# Mutations in a nanobody directed at a Nevskiaceae DUF721 domain-containing protein

Target sequence: MNPQKFDGKPIGDWLRQQPSELRGLLDRARLLADINRALPSWSAEPWVALIRVANVRGETLVIHARTAAALVPLRYRSTALLAWLNQRFCLGCTKTEAKVKPEPAR

Starting nanobody sequence: QVQLVESGGGLVQAGGSLRLSCAASGSTSSIEAVGWYRQAPGKERELVAAIYIDSGSAYYADSVKGRFTISRDNAKNTVYLQMNSLKPEDTAVYYCAARTYSTSPLYWGQGTQVTVSS

The two are predicted to dock like this:
Amino acid sequence: MNPQKFDGKPIGDWLRQQPSELRGLLDRARLLADINRALPSWSAEPWVALIRVANVRGETLVIHARTAAALVPLRYRSTALLAWLNQRFCLGCTKTEAKVKPEPAR
Amino acid sequence: QVQLVESGGGLVQAGGSLRLSCAASGSTSSIEAVGWYRQAPGKERELVAAIYIDSGSAYYADSVKGRFTISRDNAKNTVYLQMNSLKPEDTAVYYCAARTYSTSPLYWGQGTQVTVSS
């Protein structure tokens, strides 16, 4: 007997794992695209073009920088960026994680 | 396709408490997060608190940490903002907003006025 069928299990858990998993991935990609499209509206500084938001994982905003040179200004400004994104997108994030992801060779 | 209705606003003395409610209807299973925003006259709308519906994880602006608590009752499709130790600077129109899995634009309620007198 499988006690996991609909009988009191957390609805959110089984819904996330059922046929809507692909939809969830597409919806996440759309959110991330909208976030990254909005970054120039937050700041026109050149280093902002070197970063992107790669994921929103619960309370953590995951940022990739094309070069290490962007990490210094990002560290200095990350609290302001987080506040702006939380405000605009209702993200509820409390922390950032940043990694260097070099631009692929031509 | 999501509708939000706020309630619970009103006039309260400094140091007092209010509980705001945000009742959601429509495609409520598509809601990922709900936030409370506030806007005082002449100021920008600011996010005060947010909650992830599935996990219950909550976020608070620094100005309200320790005084405000966001919670949800998923059976009633309702999110609450318990506001304690209210200050005159908390006076604002409070808006409930929802972010869905399928869109990045937020759904907004109509707003409820909170006035804190000194």

The site on the DUF721 domain-containing protein included a helical patch around Asp27, Arg28 and Leu31, and a helix-to-loop stretch from Asn86 to Thr94. The nanobody's framework met target Asn86 and Gln87, its CDR2 lay along the loop, and its CDR1 and CDR3 reached the helical patch.

All structures and binding outcomes were predicted from models of the complex, and none was measured. Residues are numbered sequentially along each chain rather than by an antibody scheme. Each variant was compared with its parent, the best design up to that point.

## Glutamate 32 to glutamine, glycine 35 to tryptophan, tyrosine 101 to glutamate and serine 104 to methionine

The predicted affinity conferred by these mutations trailed far behind that of the parent, which was kept. Binder Glu32 had formed a salt bridge with target Arg28, and Tyr101 had packed against target Asp27. The variant could not be placed reliably. Losing the charge pair and putting a carboxylate near Asp27 were plausible costs, as was added bulk at Gly35, which had grazed target Cys90. Ser104 had made no lasting contact.

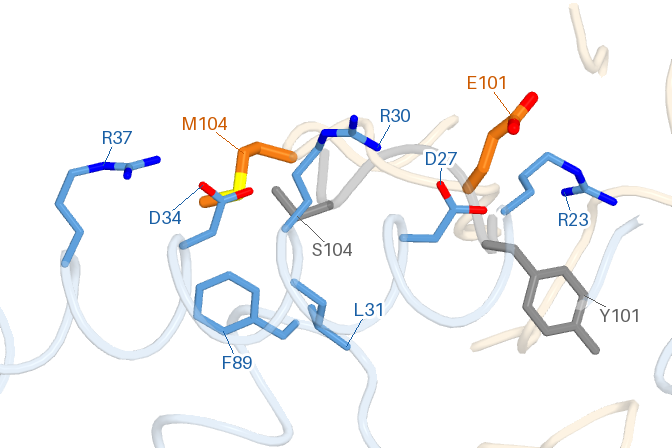
Serine 104 to methionine and tyrosine 101 to glutamate, overlaid on the parent's pose, with old side chains gray, new ones orange and target residues, including Asp27, Arg30 and Asp34, blue. Dashes in these pictures mark polar contacts in a single prediction; only those that persist from model to model count as bonds in the text.

## Glutamate 32 to tyrosine, tyrosine 52 to proline, isoleucine 53 to serine and serine 55 to glycine

With these CDR1 and CDR2 mutations, modeled binding rose, and the variant became the parent. The pose shifted. Binder Tyr32 packed on target Val56 and Leu91, replacing the salt bridge to Arg28. Tyr52 had packed on Leu91 and hydrogen-bonded to its backbone, whereas Pro52 rested on target Gly58. Positions 53 and 55 made no stable contact before or after, and binder Arg99 lost its hydrogen bond to the target's Cys90 backbone. An aromatic ring covering nonpolar surface may have outweighed the lost polar bonds, but no mutation could be credited alone.

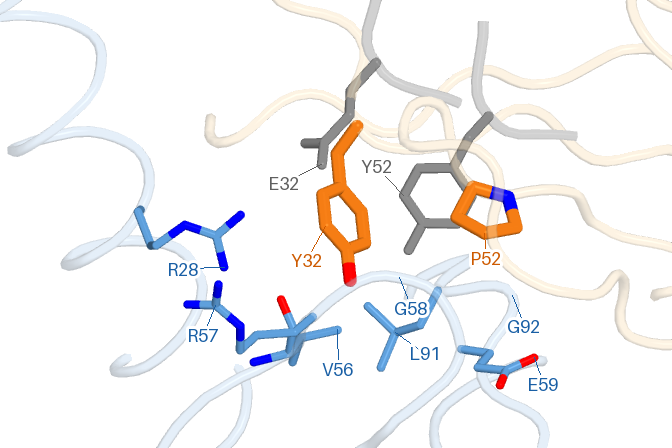
Tyrosine 52 to proline and glutamate 32 to tyrosine, with target Arg28, Val56, Gly58 and Leu91.

## Aspartate 54 to glutamate, tyrosine 59 to aspartate, tyrosine 101 to tryptophan and threonine 103 to glutamine

These mutations in CDR2 and CDR3 strongly disfavored predicted binding and were dropped. In the parent, Asp54 hydrogen-bonded to the target's Gly58 backbone, and Tyr59 packed on target Asn86 and Gly92. Binder Tyr101 lay against target Asp27 and Arg28, hydrogen-bonding to the latter, while Thr103 bonded to target Arg30 and packed on it and Asp34. No dependable pose remained, perhaps because every mutation altered a working contact.

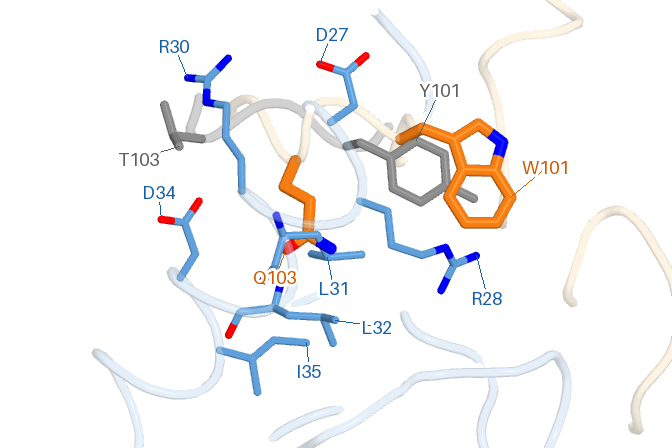
Tyrosine 101 to tryptophan and threonine 103 to glutamine, overlaid on the parent's pose near target Asp27, Arg28, Arg30 and Asp34.

## Alanine 58 to proline

Computed affinity following alanine 58 to proline turned out about the same, and the parent was retained. Both side chains at this CDR2 position only brushed target Thr94, suggesting that the compact proline ring fitted without adding anything.

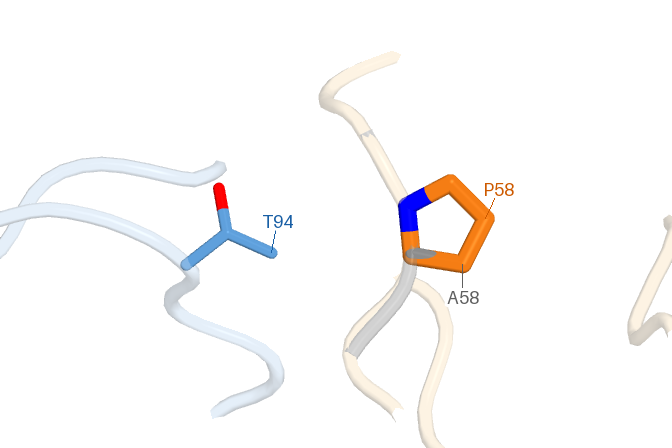
Alanine 58 to proline near target Thr94, with the parent overlaid on the new pose.

## Leucine 106 to valine

With leucine 106 changed to valine, the complex was expected to form far less readily, and leucine was kept. This CDR3 residue had packed on target Cys90, and the variant had no convincing pose. The shorter valine probably could not reach as well.

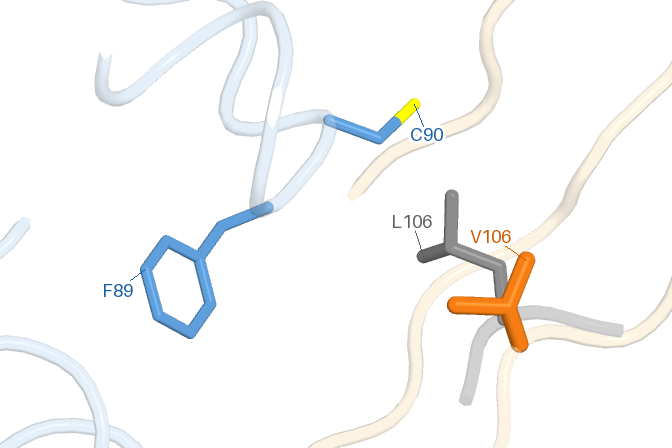
Leucine 106 to valine, overlaid on the parent's pose beside target Phe89 and Cys90.

## Proline 105 to serine

The predicted affinity conferred by proline 105 to serine exceeded that of the parent, and the mutation was carried forward. Neither residue touched the target consistently, and binder Thr103 lost its packing on target Asp34, so the contacts did not explain the gain. A less constrained CDR3 backbone was one possibility.

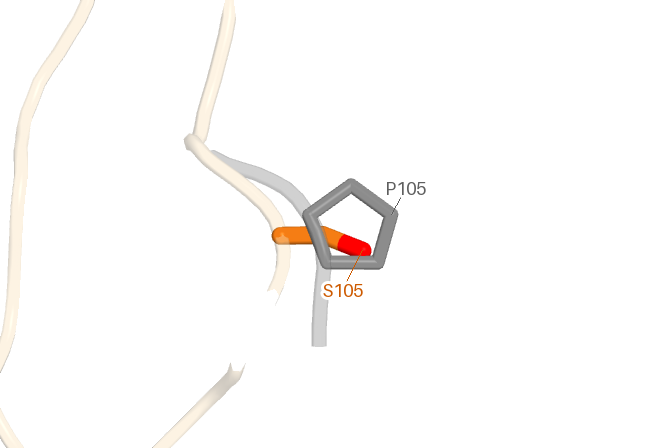
Proline 105 to serine, with no target residue close enough to be drawn.

## Alanine 58 to aspartate, arginine 99 to serine, tyrosine 101 to alanine and serine 102 to asparagine

Under these mutations, modeled binding dropped sharply, and the parent stood. Binder Arg99 had packed on target Leu31, Phe89 and Cys90 and hydrogen-bonded to the Phe89 backbone. Tyr101 had covered target Asp27, Arg28 and Leu31, with a hydrogen bond to Arg28, while Ala58 and Ser102 had been peripheral. The variant found no reliable pose, plausibly because serine and alanine were too small to fill the space vacated in CDR3.

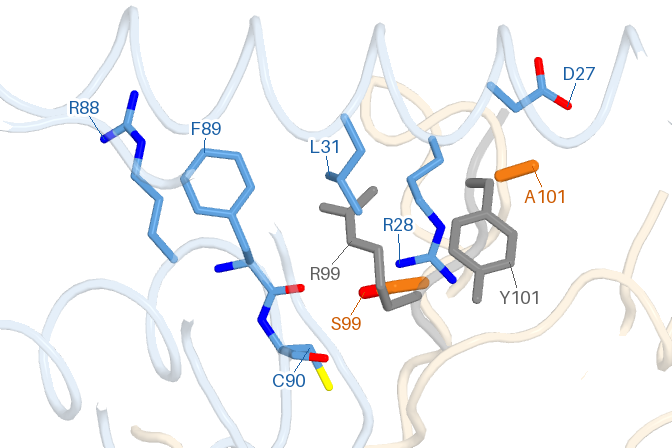
Arginine 99 to serine and tyrosine 101 to alanine, overlaid on the parent's pose near target Asp27, Arg28, Leu31 and Phe89.

## Alanine 33 to proline

Alanine 33 to proline, within CDR1, disfavored predicted binding and was not kept. Ala33 had packed on target Leu91, a contact that proline did not maintain. The binder shifted: Tyr32 left target Val56 and Leu91 to pack on and hydrogen-bond with Asp27, Val34 met target Cys90, and Leu47 lost its packing on target Gln87. Proline may have distorted the loop, and the new contacts apparently did not compensate.

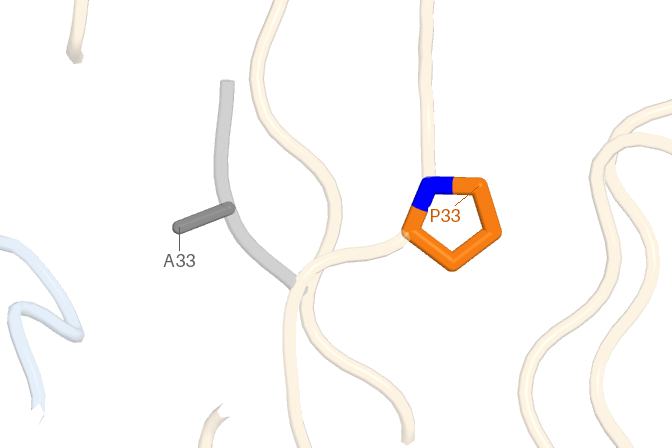
Alanine 33 to proline, with the parent overlaid on the new pose and no target residue close enough to be drawn.

## Aspartate 54 to asparagine, arginine 99 to isoleucine, tyrosine 101 to glutamine and serine 102 to histidine

Computed affinity following these mutations was much lower, and none was retained. Binder Asp54 and Ser102 had only skimmed target Gly58 and Asp27, respectively, so the lack of a credible pose more likely arose at positions 99 and 101. Isoleucine could not supply arginine's side-chain hydrogen bond to target Phe89, and glutamine lacked the ring that had lain against target Arg28 and Leu31.

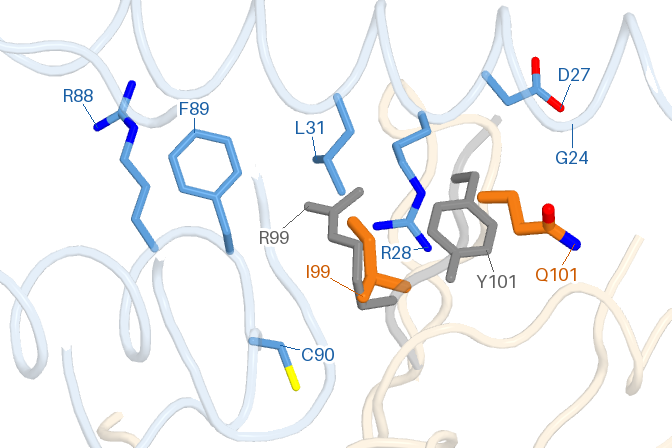
Arginine 99 to isoleucine and tyrosine 101 to glutamine, overlaid on the parent's pose near target Arg28, Leu31, Phe89 and Cys90.

## Alanine 58 to threonine

With alanine 58 changed to threonine, the complex was predicted to form much less readily, so alanine stayed. The faint contact with target Thr94 disappeared and the pose moved. Binder Ser104 gained packing on target Phe89, but Tyr32 lost target Val56 and Leu91, and Leu47 lost its packing on target Gln87. Since proline had been tolerated on an earlier parent, threonine's branching or hydroxyl may have been responsible, though the local contacts did not show how.

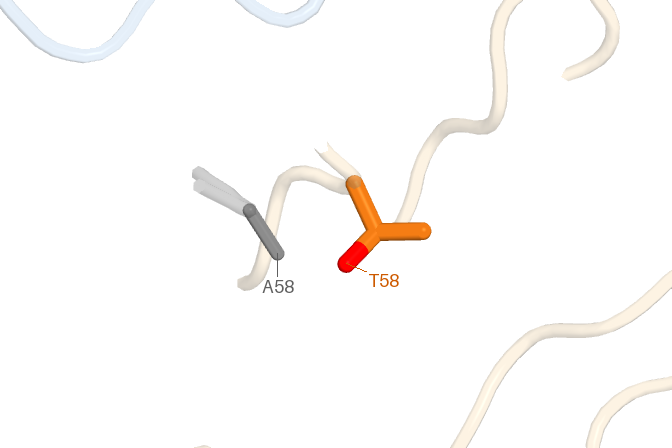
Alanine 58 to threonine, with no target residue close enough to be drawn.

## Alanine 33 to leucine

The modeled affinity conferred by alanine 33 to leucine fell far short of the parent's, and the variant was discarded. Alanine's methyl group had sat against target Leu91, whereas leucine yielded no trustworthy pose. Together with the proline result, this suggested a snug position with little room for a larger side chain.

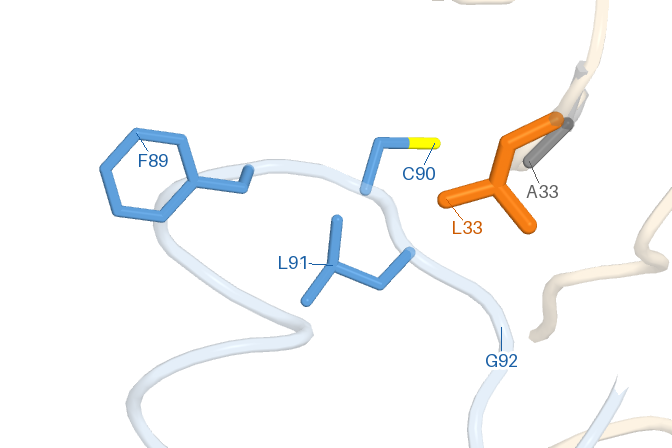
Alanine 33 to leucine, overlaid on the parent's pose near target Cys90, Leu91 and Gly92.

## Leucine 106 to valine, with serine at 105

When leucine 106 to valine was tried on the Ser105 parent, predicted binding dropped, and leucine again stayed. The penalty was milder than before and a pose was obtained. Val106 only grazed target Phe89 and Cys90, where leucine had packed on Cys90, supporting the inference that valine was too short.

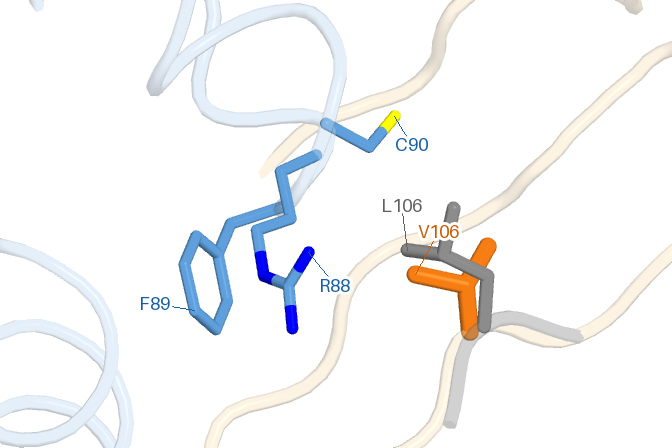
Leucine 106 to valine beside target Arg88, Phe89 and Cys90.

## Tyrosine 32 to aspartate, tyrosine 59 to glutamate, arginine 99 to histidine and serine 104 to alanine

These mutations across all three CDRs heavily disfavored computed binding and were dropped. The variant could not be positioned with confidence. Carboxylates were probably poor substitutes for the rings of Tyr32, on target Val56 and Leu91, and Tyr59, on target Asn86 and Gly92. Histidine also lacked the reach of Arg99 toward target Leu31 and Phe89, and alanine trimmed Ser104, which had packed on target Asp34.

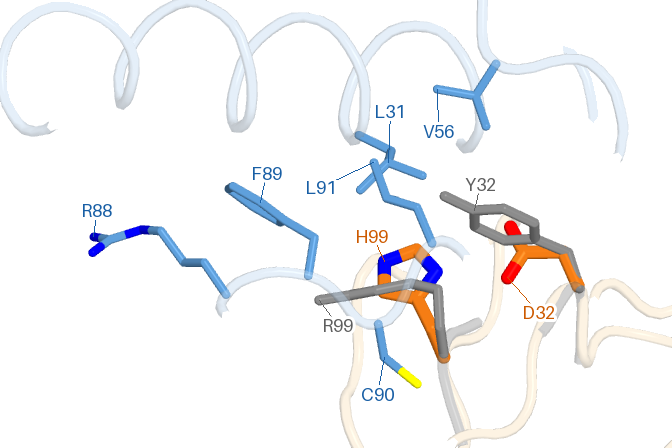
Arginine 99 to histidine and tyrosine 32 to aspartate, overlaid on the parent's pose near target Leu31, Val56, Phe89 and Leu91.

## Aspartate 54 to threonine

Predicted affinity following aspartate 54 to threonine turned out higher, and this variant became the parent. Both residues made only glancing contact with target Gly58. Elsewhere, binder Pro52 gained packing on target Gly92 and Tyr59 on target Ala83, while Arg99 lost its packing on target Phe89. The benefit therefore seemed indirect, perhaps from CDR2 settling closer once a negative charge near target Glu59 was removed.

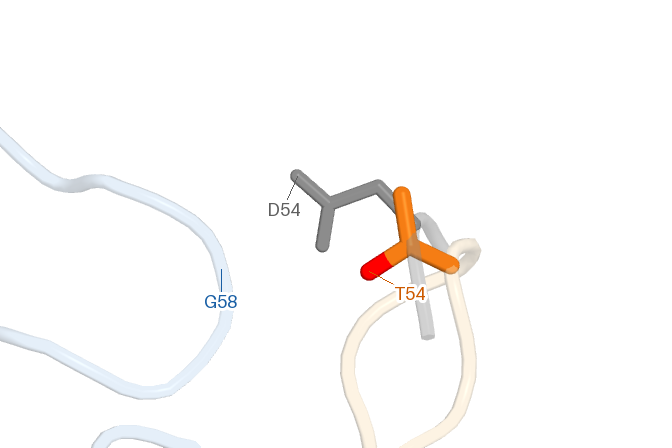
Aspartate 54 to threonine beside target Gly58.

## Isoleucine 51 to alanine, tyrosine 59 to phenylalanine, tyrosine 101 to proline and serine 102 to alanine

With these mutations, the complex was expected to form far less readily, and the parent was kept. The pose changed. Binder Ile51 had brushed target Gly92, but Ala51 packed on target Phe6, and framework Asn74 and Val79 met target Trp14. Binder Phe59 kept target Gly92 but exchanged Ala83 and Asn86 for Thr94. Pro101 kept target Asp27 and made a backbone hydrogen bond to Arg30, but lost Arg28 and Leu31. Position 102 stayed marginal. Binder Tyr32 lost target Val56, Leu91 and a hydrogen bond to the Gly58 backbone, so the new contacts seemed a poor trade.

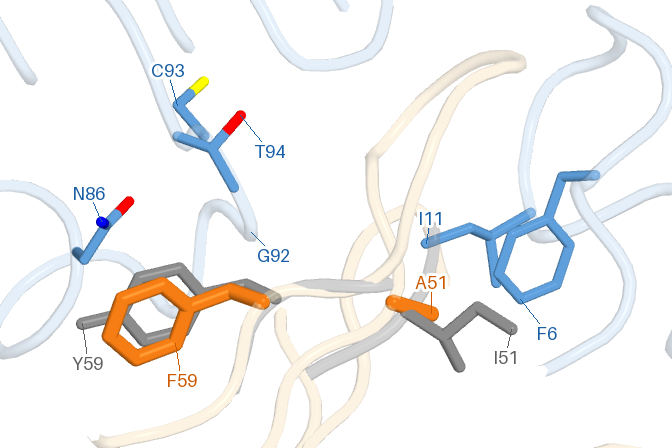
Tyrosine 59 to phenylalanine and isoleucine 51 to alanine near target Phe6, Asn86, Gly92 and Thr94, with the parent overlaid on the new pose.

## Isoleucine 51 to threonine

The computed affinity conferred by isoleucine 51 to threonine lagged far behind the parent's, and isoleucine was retained. Like alanine, threonine packed on target Phe6 in a shifted pose. Binder Arg99 regained packing on target Phe89, but Pro52 left target Gly58 and Gly92, and Tyr32 lost its hydrogen bond to Gly58. Ile51 had hardly touched the target, so its nonpolar bulk may have served to support CDR2.

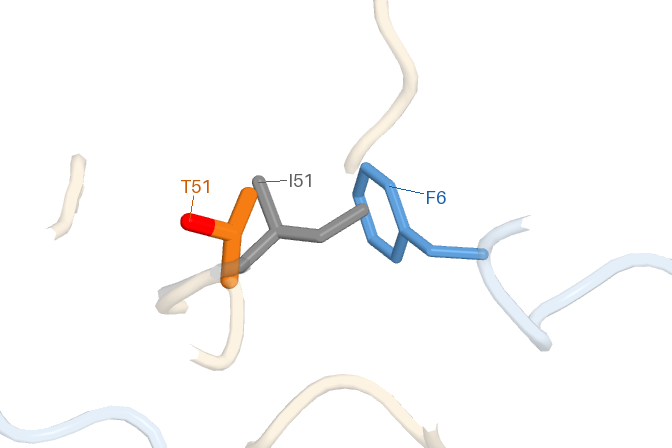
Isoleucine 51 to threonine near target Phe6, with the parent overlaid on the new pose.

## Leucine 106 to tyrosine

With leucine 106 to tyrosine, modeled binding dropped steeply, and the parent stood. No reliable pose emerged. If valine was too short to pack on target Cys90, tyrosine was probably too bulky for the same space.

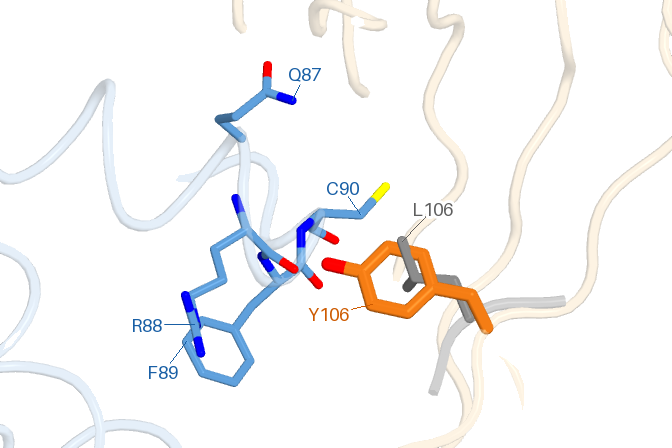
Leucine 106 to tyrosine, overlaid on the parent's pose near target Gln87, Phe89 and Cys90.

## The resulting design

The best design carried Tyr32, Pro52, Ser53, Thr54, Gly55 and Ser105. It was predicted to bind far better than the starting nanobody, with a confidently modeled interface.

Final nanobody sequence: QVQLVESGGGLVQAGGSLRLSCAASGSTSSIYAVGWYRQAPGKERELVAAIPSTGGSAYYADSVKGRFTISRDNAKNTVYLQMNSLKPEDTAVYYCAARTYSTSSLYWGQGTQVTVSS

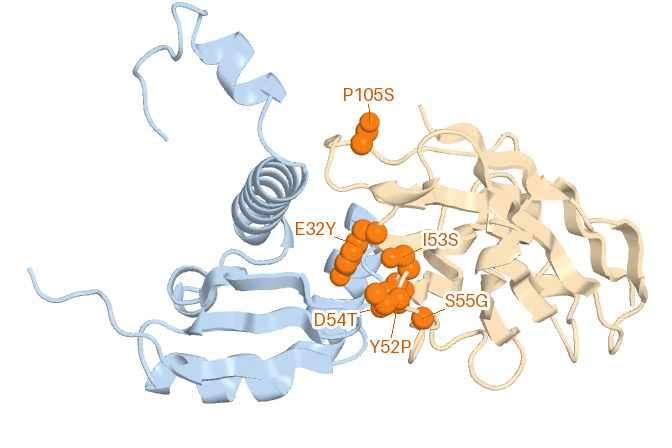
The final complex, with the target pale blue, the binder pale orange and side chains that differ from the start as orange spheres.

The predictions favored an aromatic Tyr32 covering target Val56 and Leu91 and bonding to the Gly58 backbone. Along CDR2, they favored compact Pro52 against target Gly58 and Gly92, Tyr59 against Ala83, Asn86 and Gly92, and threonine over aspartate at 54. In CDR3, the long Arg99 packed on target Leu31 and Cys90 and bonded to the Phe89 backbone, while Tyr101 covered Asp27, Arg28 and Leu31. Support for the residues at 32, 52, 59, 99 and 101 came from contacts and combined mutations, so their individual contributions remained uncertain. Framework Tyr37, Arg45 and Leu47, never mutated, held the target around Asn86 and Gln87, and binder Ser57 and Ser104 hydrogen-bonded to target Glu59 and Asp34, respectively.

Single mutations pointed to a small alanine at 33, a nonpolar isoleucine at 51, alanine or proline at 58, serine over proline at 105, and a medium-sized leucine at 106 against target Cys90. The models argued against resizing that leucine, putting proline or leucine at 33 or threonine at 51 or 58, and replacing several contacting side chains at once, particularly with carboxylates in place of tyrosines.